# Substitutions in a minibinder against an XRE family transcriptional regulator

The surface that this minibinder covered on its target, an XRE family transcriptional regulator, was formed by helices and their adjoining loops. It offered hydrophobic side chains, exposed backbone and several charged groups.

Target sequence, possibly one domain of the protein: METLRETGTESTAHADTVQKNVADIARFLQENFGQRLAAFVAGIEDPKQVGKWCSGQNSPRIDSELRLRAAYQVFRMIALAENPHTARAWMIGMNPQLEDDSPVQAIAEDRHKDVMAAARSYIKGDL

Starting binder, 84 residues: MYEKAKRFEEKILNELFRELGMTDEEFRGLSDEEKEELKRRAKEAGDDKSVDLVKDIQIFYELLPEFKKFYERLAREHAERGGQ

This is the structural model for those sequences.
Amino acid sequence: METLRETGTESTAHADTVQKNVADIARFLQENFGQRLAAFVAGIEDPKQVGKWCSGQNSPRIDSELRLRAAYQVFRMIALAENPHTARAWMIGMNPQLEDDSPVQAIAEDRHKDVMAAARSYIKGDL
Amino acid sequence: MYEKAKRFEEKILNELFRELGMTDEEFRGLSDEEKEELKRRAKEAGDDKSVDLVKDIQIFYELLPEFKKFYERLAREHAERGGQ
């Protein structure tokens, strides 16, 4: 029994995230959370900038891109383990492992390592 | 925990409605067709911000019942396990 090993869902989510261009990731997050929450995750003030990323008109700075990719990867982990509806709810809900911050808040603060740990715990049923 | 999470959702939604200039009650009273008409009129007026706000509110309203069900399940599971 390989209960302590990383699940195939995390490996699949990571591979998918690495292969997807940032415009498609931004579009995915905008479609699932709206423009304002996608901007919040990316750590920017102007939600219209997210739309420009989605069309390819602009590219995010590296810190925003890393946040978007972290959000996408975590979303995919939960969605693959359960379903997209649960993933959407999990991303915006307060999480005790994140000091009662939401995963989207924690990503906006570059706490990606903590968010990944929280996602792994959720998938294993530890919370 | 649900109460703190609920306040976060209310804050986001309140900001969206404040920027749109419409109340939650007024928006909930609109049919799907009326919401589409609102976006169309805003687009014709060059008010892309209002178009995007309506879209965001509609997505957020889809999230609210998913969020409530998720937290109710999580709270019940923790109580059943003697959670900490």

Every structure and binding outcome described here was computed, and none came from a measurement.

The binder's first helix and N-terminus reached from target Arg36 to the loop around target Met94. Its fourth helix ran from target Phe33, Gly34 and Gln35 to the helix carrying target His85, Arg88 and Ile92. Each variant was made from, and compared with, the best binder so far, called the baseline.

## p.Glu62Tyr

Binder Glu62, in the fourth helix, only grazed target Arg88. Benchmarked against the baseline, the p.Glu62Tyr variant ranked lower for predicted binding and was set aside. It could not be placed reliably on the target, but losing a negative charge near the arginine may have mattered.

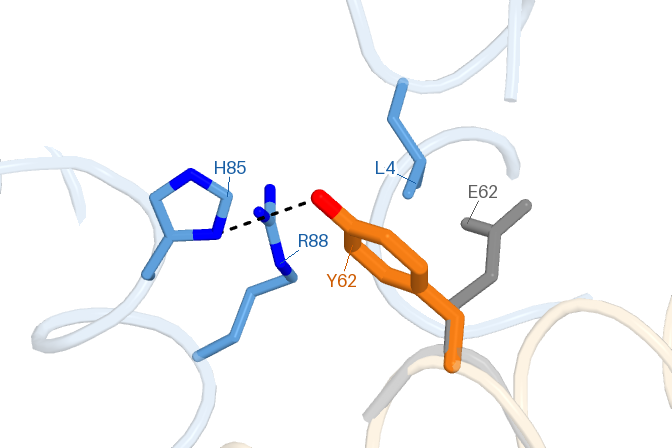
The p.Glu62Tyr site, with the old side chain in gray, the new one in orange, and target Leu4, His85 and Arg88 in blue. Each close-up shows one of several predicted models, with close polar atoms joined by dashes; some don't hold up in repeat predictions, and the text doesn't count them.

## p.Ile59Glu

Binder Ile59, a turn earlier, rested against target Phe33 and Gly34. With p.Ile59Glu, the modelled grip on the target loosened sharply. No dependable arrangement emerged, plausibly because a carboxylate is costly to strip of water beside an aromatic ring. Isoleucine stayed.

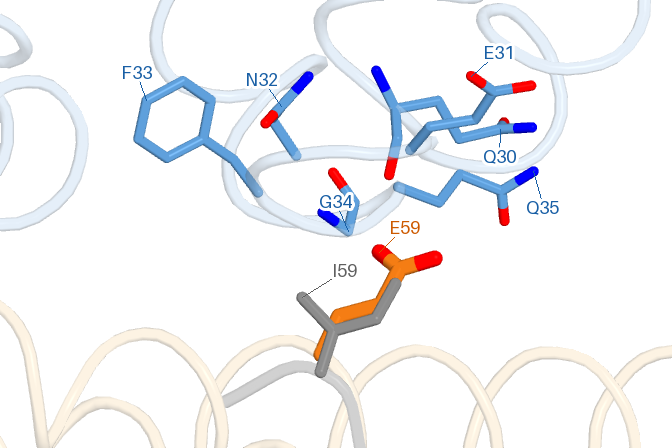
The p.Ile59Glu variant laid onto the baseline pose, near target Phe33, Gly34 and Gln35.

## p.Ala5Leu and p.Glu66Lys

Binder Ala5, in the first helix, touched target Met94. Binder Glu66, in the fourth, lay against target His85, hydrogen-bonded to it and formed a salt bridge with target Arg88. Set against the baseline, the variant with p.Ala5Leu and p.Glu66Lys was predicted to bind far more weakly and was dropped. Its placement was uncertain. Lysine could have repelled the arginine, although the two substitutions' effects could not be separated.

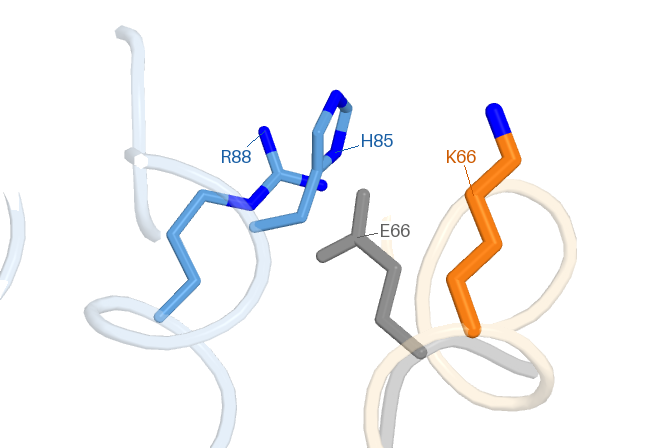
The p.Glu66Lys substitution laid onto the baseline pose, beside target His85 and Arg88.

## p.Met1Val and p.Ile12Leu

Binder Met1, in the N-terminal loop, leaned on target Pro96, while Ile12 in the binder's first helix brushed target Leu37. Combining p.Met1Val and p.Ile12Leu gave a variant that ranked below the baseline for predicted binding. Both changed the shape of a hydrophobic side chain, but without a trustworthy model of the complex the cause remained open. Neither was kept.

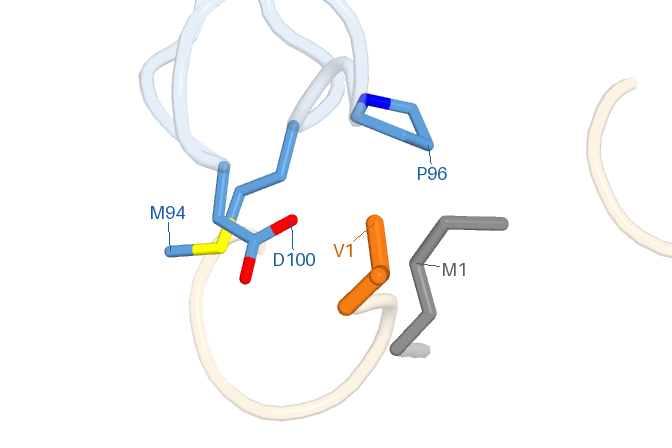
The p.Met1Val site with target Met94, Pro96 and Asp100.

## p.Phe60Tyr

Binder Phe60, in the fourth helix, made only marginal contact with target Leu37. With p.Phe60Tyr, the computed grip neither tightened nor loosened appreciably. Tyrosine settled against that leucine, while binder Met1 lost contact with target Pro96, so gain and loss may have cancelled. Phenylalanine was retained.

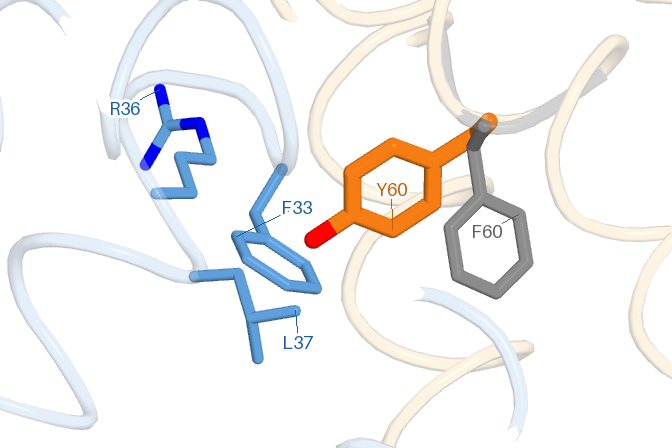
The p.Phe60Tyr site with target Phe33, Arg36 and Leu37.

## p.Glu66Gln

The p.Glu66Gln substitution neutralized the binder glutamate that engaged target His85 and Arg88, while roughly preserving its shape. The variant was expected to bind much more weakly than the baseline and was discarded. No reliable pose was found. Glutamine can hydrogen-bond but cannot form a salt bridge, which suggested that the charge itself mattered.

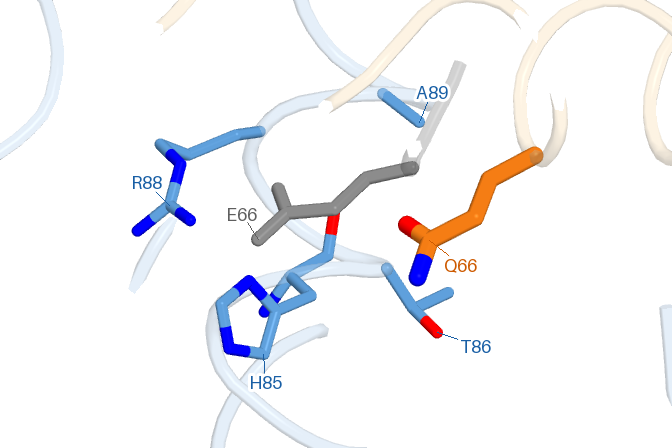
The p.Glu66Gln site with target His85, Thr86, Arg88 and Ala89.

## p.Leu63Met

Binder Leu63, in the fourth helix, lay against target Arg88. Benchmarked against the baseline, the p.Leu63Met variant ranked far higher for predicted binding and became the new baseline.

Methionine kept the same partner. Elsewhere, binder Phe8 gained contact with target Leu37, and binder Ile59 lost contact with target Gly34. The flexible, unbranched side chain may have let the helices settle differently in this background, but its own contacts did not explain so large a gain.

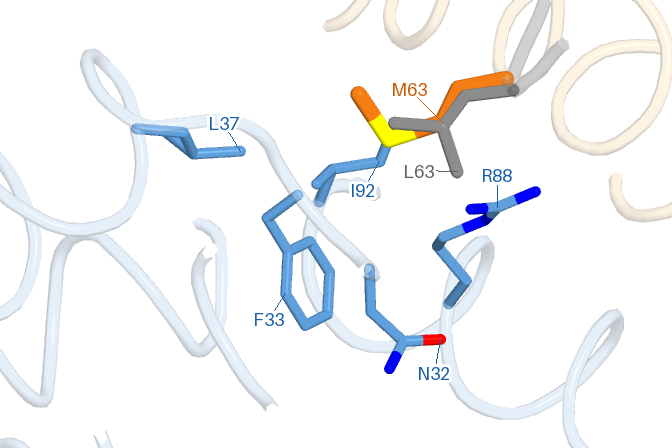
The p.Leu63Met site with target Phe33, Leu37, Arg88 and Ile92.

## p.Ala5Gly

Binder Ala5 now only skimmed target Gly93 and Met94. When p.Ala5Gly removed its methyl group, the predicted grip stayed about the same. Glycine remained in faint contact with target Met94, suggesting that the methyl had contributed little. The baseline kept alanine.

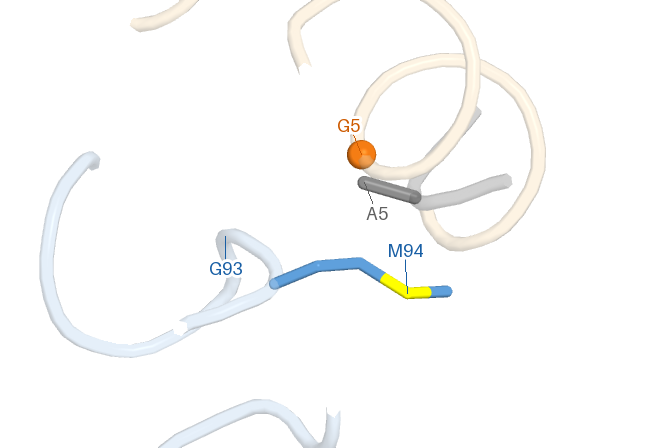
The p.Ala5Gly site with target Gly93 and Met94.

## p.Met1Leu

In this baseline, binder Met1 nestled against target Met94 and Pro96. The p.Met1Leu variant was predicted to bind far more weakly and was not carried forward. Leucine only grazed those residues and target Asp100, although binder Ala5 gained packing against target Met94. The branched side chain probably lacked methionine's reach along this loop.

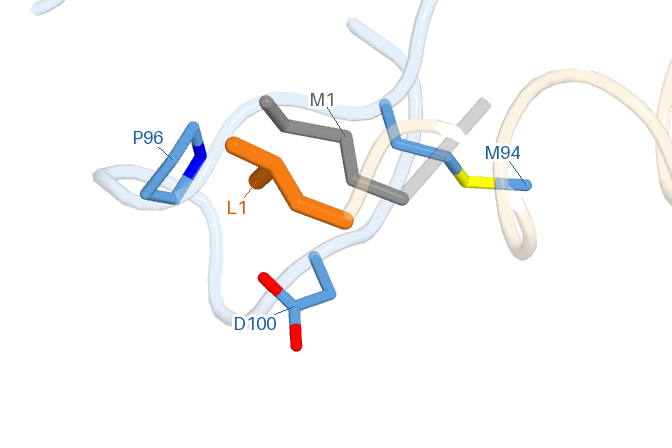
The p.Met1Leu site with target Met94, Pro96 and Asp100.

## p.Met1Phe and p.Glu19Tyr

The p.Met1Phe substitution replaced the same methionine, while p.Glu19Tyr replaced a glutamate in the binder's first helix that formed a salt bridge with target Arg36. The variant ranked far below the baseline for computed binding and was dropped. It had no credible placement. A rigid ring at the terminus, the missing charge or both could have been responsible.

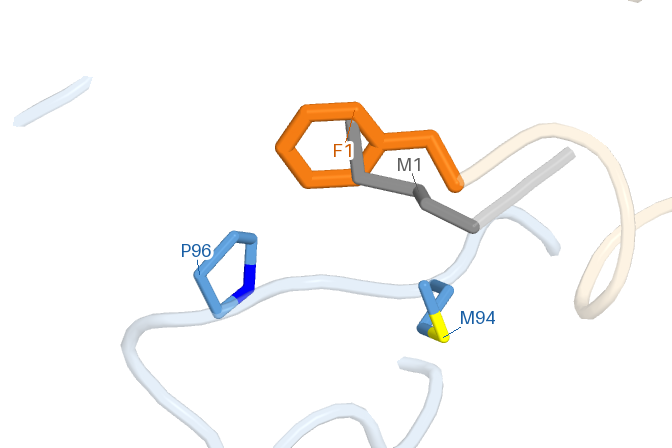
The p.Met1Phe substitution laid onto the baseline pose, beside target Met94 and Pro96.

## p.Glu9Leu

Binder Glu9, in the first helix, sat against target Ile92. With p.Glu9Leu, the modelled grip tightened, and this variant became the baseline.

Leucine touched the same isoleucine, probably suiting its nonpolar surface better than a carboxylate had. Binder Ile12, Met63 and Phe67 gained contacts with target Arg36, Phe33 and Ala89, respectively, while binder Met1 and Phe8 lost theirs with target Pro96 and Val104.

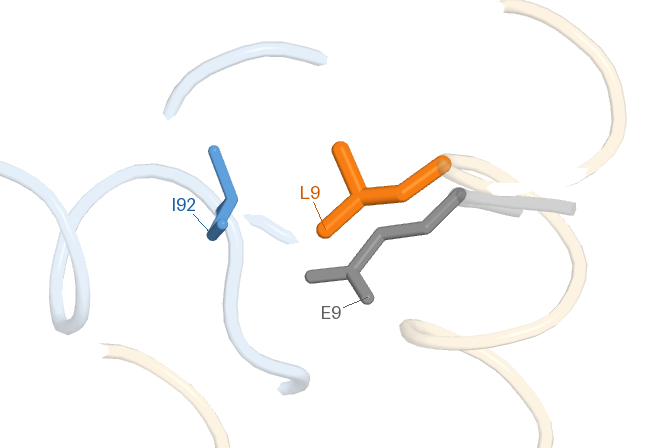
The p.Glu9Leu site with target Ile92.

## p.Met63Leu and p.Phe67Leu

In the fourth helix, binder Met63 contacted target Phe33 and Arg88, and binder Phe67 covered target Ala89, Ile92 and Gly93. The variant pairing p.Met63Leu with p.Phe67Leu was predicted to bind more tightly than the baseline, and both substitutions were carried forward.

The restored binder Leu63 met target Arg88 and Ile92, while Leu67 only brushed the ring's former partners. Binder Lys4 gained a hydrogen bond to the backbone of target Asp100, and binder Ala5 and Phe8 gained packing against target Met94 and Val104, respectively. A smaller residue at position 67 may have let the first helix seat better and changed the preference at position 63, although neither substitution could be credited alone.

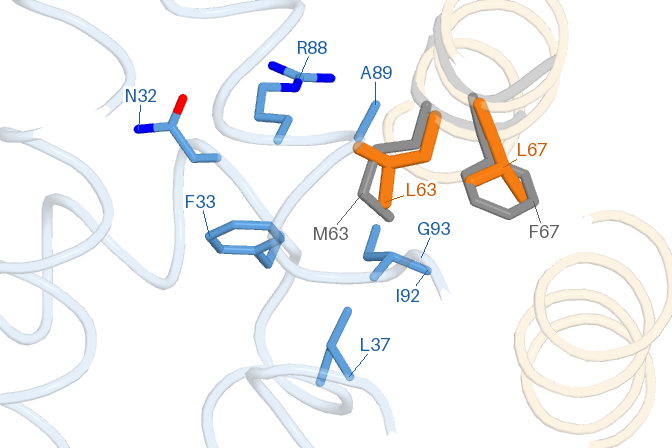
The p.Met63Leu and p.Phe67Leu sites with target Phe33, Arg88, Ala89, Ile92 and Gly93.

## p.Glu66Asp

Binder Glu66 still engaged target His85 and Arg88, and p.Glu66Asp shortened it by one carbon. The variant ranked about equally with the baseline for predicted binding, so glutamate stayed. Aspartate preserved the packing, hydrogen bond and salt bridge, while binder Ala5 and Leu63 picked up target Ile92 and Phe33, respectively. Charge appeared to matter more than length here.

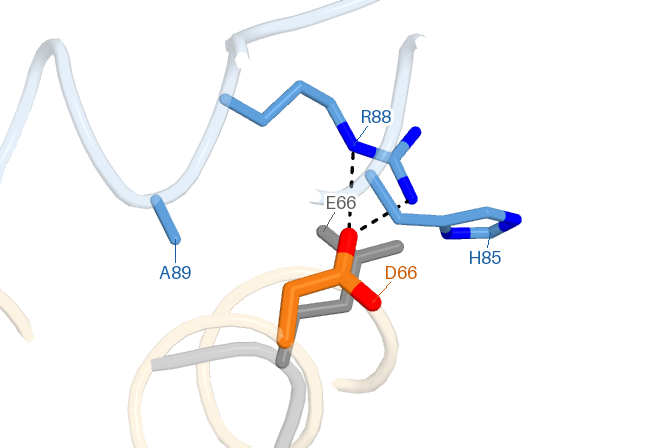
The p.Glu66Asp site with target His85, Arg88 and Ala89.

## p.Asp56Leu and p.Glu62Trp

Binder Asp56, in the fourth helix, lay against target Gly34 and Gln35 and hydrogen-bonded to the backbone of target Gln35 and Arg36. Binder Glu62 by now formed a salt bridge with target Arg88. With p.Asp56Leu and p.Glu62Trp together, the predicted grip loosened greatly, and neither was kept. The complex could not be modelled with confidence. Neither replacement could reproduce its predecessor's polar interactions, so either might have contributed.

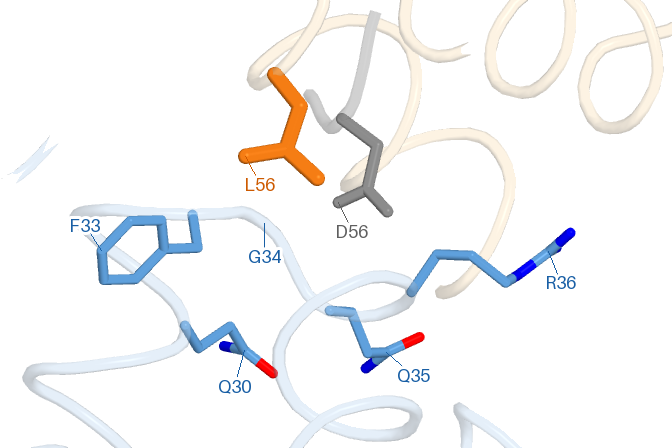
The p.Asp56Leu substitution laid onto the baseline pose, near target Gly34, Gln35 and Arg36.

## p.Gln58Glu

Binder Gln58, in the fourth helix, had no consistent partner on the target. The p.Gln58Glu variant and the baseline were expected to bind about the same, and glutamine was retained. Glutamate also found no lasting partner, which probably explained the tolerance, although binder Glu15 gained a salt bridge with target Arg36.

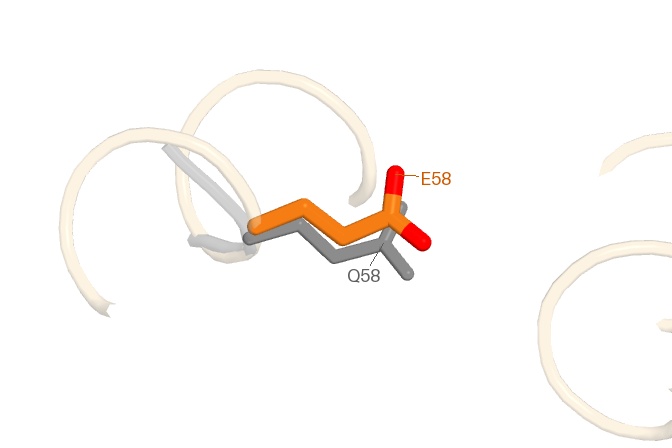
The p.Gln58Glu site, with no target residue close enough to be drawn.

## p.Asp52Asn

Binder Asp52, also in the fourth helix, rested on target Gln35. Benchmarked against the baseline, the p.Asp52Asn variant ranked about level for predicted binding and was not adopted. Asparagine made the same contact, which apparently needed no negative charge.

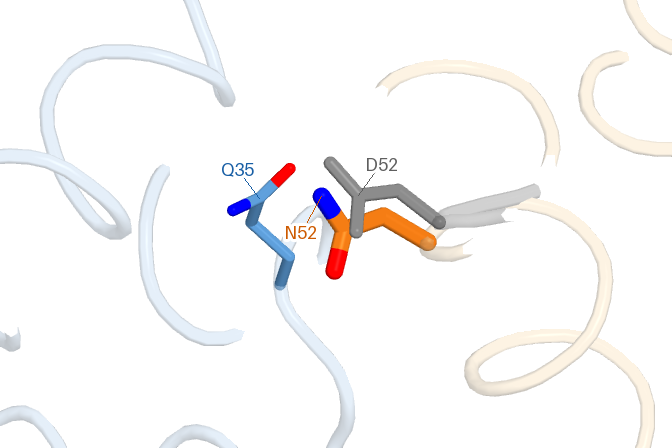
The p.Asp52Asn site with target Gln35.

## p.Asp56Tyr

The p.Asp56Tyr substitution replaced the binder aspartate that hydrogen-bonded to the backbone of target Gln35 and Arg36. The computed grip loosened, and aspartate stayed.

Tyrosine touched target Gln30, Gly34 and Gln35 and hydrogen-bonded to Gln30, but the backbone bonds disappeared. Binder Lys4, Phe8 and Asp52 also lost interactions with target Asp100, Val104 and Gln35, respectively, while binder Ala5 gained target Ile92 and binder Glu15 paired with target Arg36. A compact carboxylate probably suited the exposed backbone better than a bulky ring did.

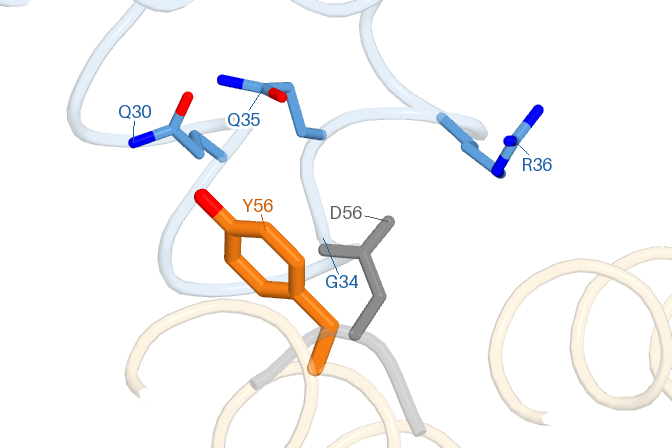
The p.Asp56Tyr site with target Gln30, Gly34, Gln35 and Arg36.

## What this target wanted from a binder

The best design was the variant produced by p.Met63Leu and p.Phe67Leu. Because position 63 had returned to leucine, it differed from the start only by p.Glu9Leu and p.Phe67Leu, yet it ranked far higher for predicted binding and had a confidently modelled interface.

Final binder: MYEKAKRFLEKILNELFRELGMTDEEFRGLSDEEKEELKRRAKEAGDDKSVDLVKDIQIFYELLPELKKFYERLAREHAERGGQ

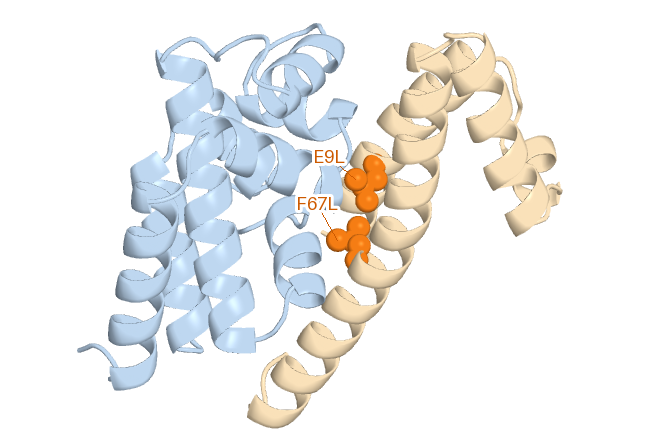
The final complex, with the target in pale blue, the binder in pale orange and the side chains that differ from the start as orange spheres.

The predictions favored hydrophobic binder residues across the middle of the site: leucine at position 9 against target Ile92, and isoleucine at 59 against target Phe33. Methionine was preferred at binder position 63 in the starting background, but leucines at both 63 and 67 later did better, so these neighbors were best judged together. Binder Phe8, Phe70, Tyr71 and Arg73 also carried the modelled interface, although none was varied.

Around that center, the predictions favored a flexible methionine at binder position 1 beside target Met94, aspartate at 56 for the backbone of target Gln35 and Arg36, and either acidic residue at 66 for target His85 and Arg88. Glutamate was preferred to tyrosine at binder position 62, while positions 5, 52, 58 and 60 tolerated conservative substitutions. The predictions argued against introducing an acid at 59, removing the negative charge at 66, placing bulky side chains at 56 or 62, and treating other hydrophobic residues as equivalent to binder Met1.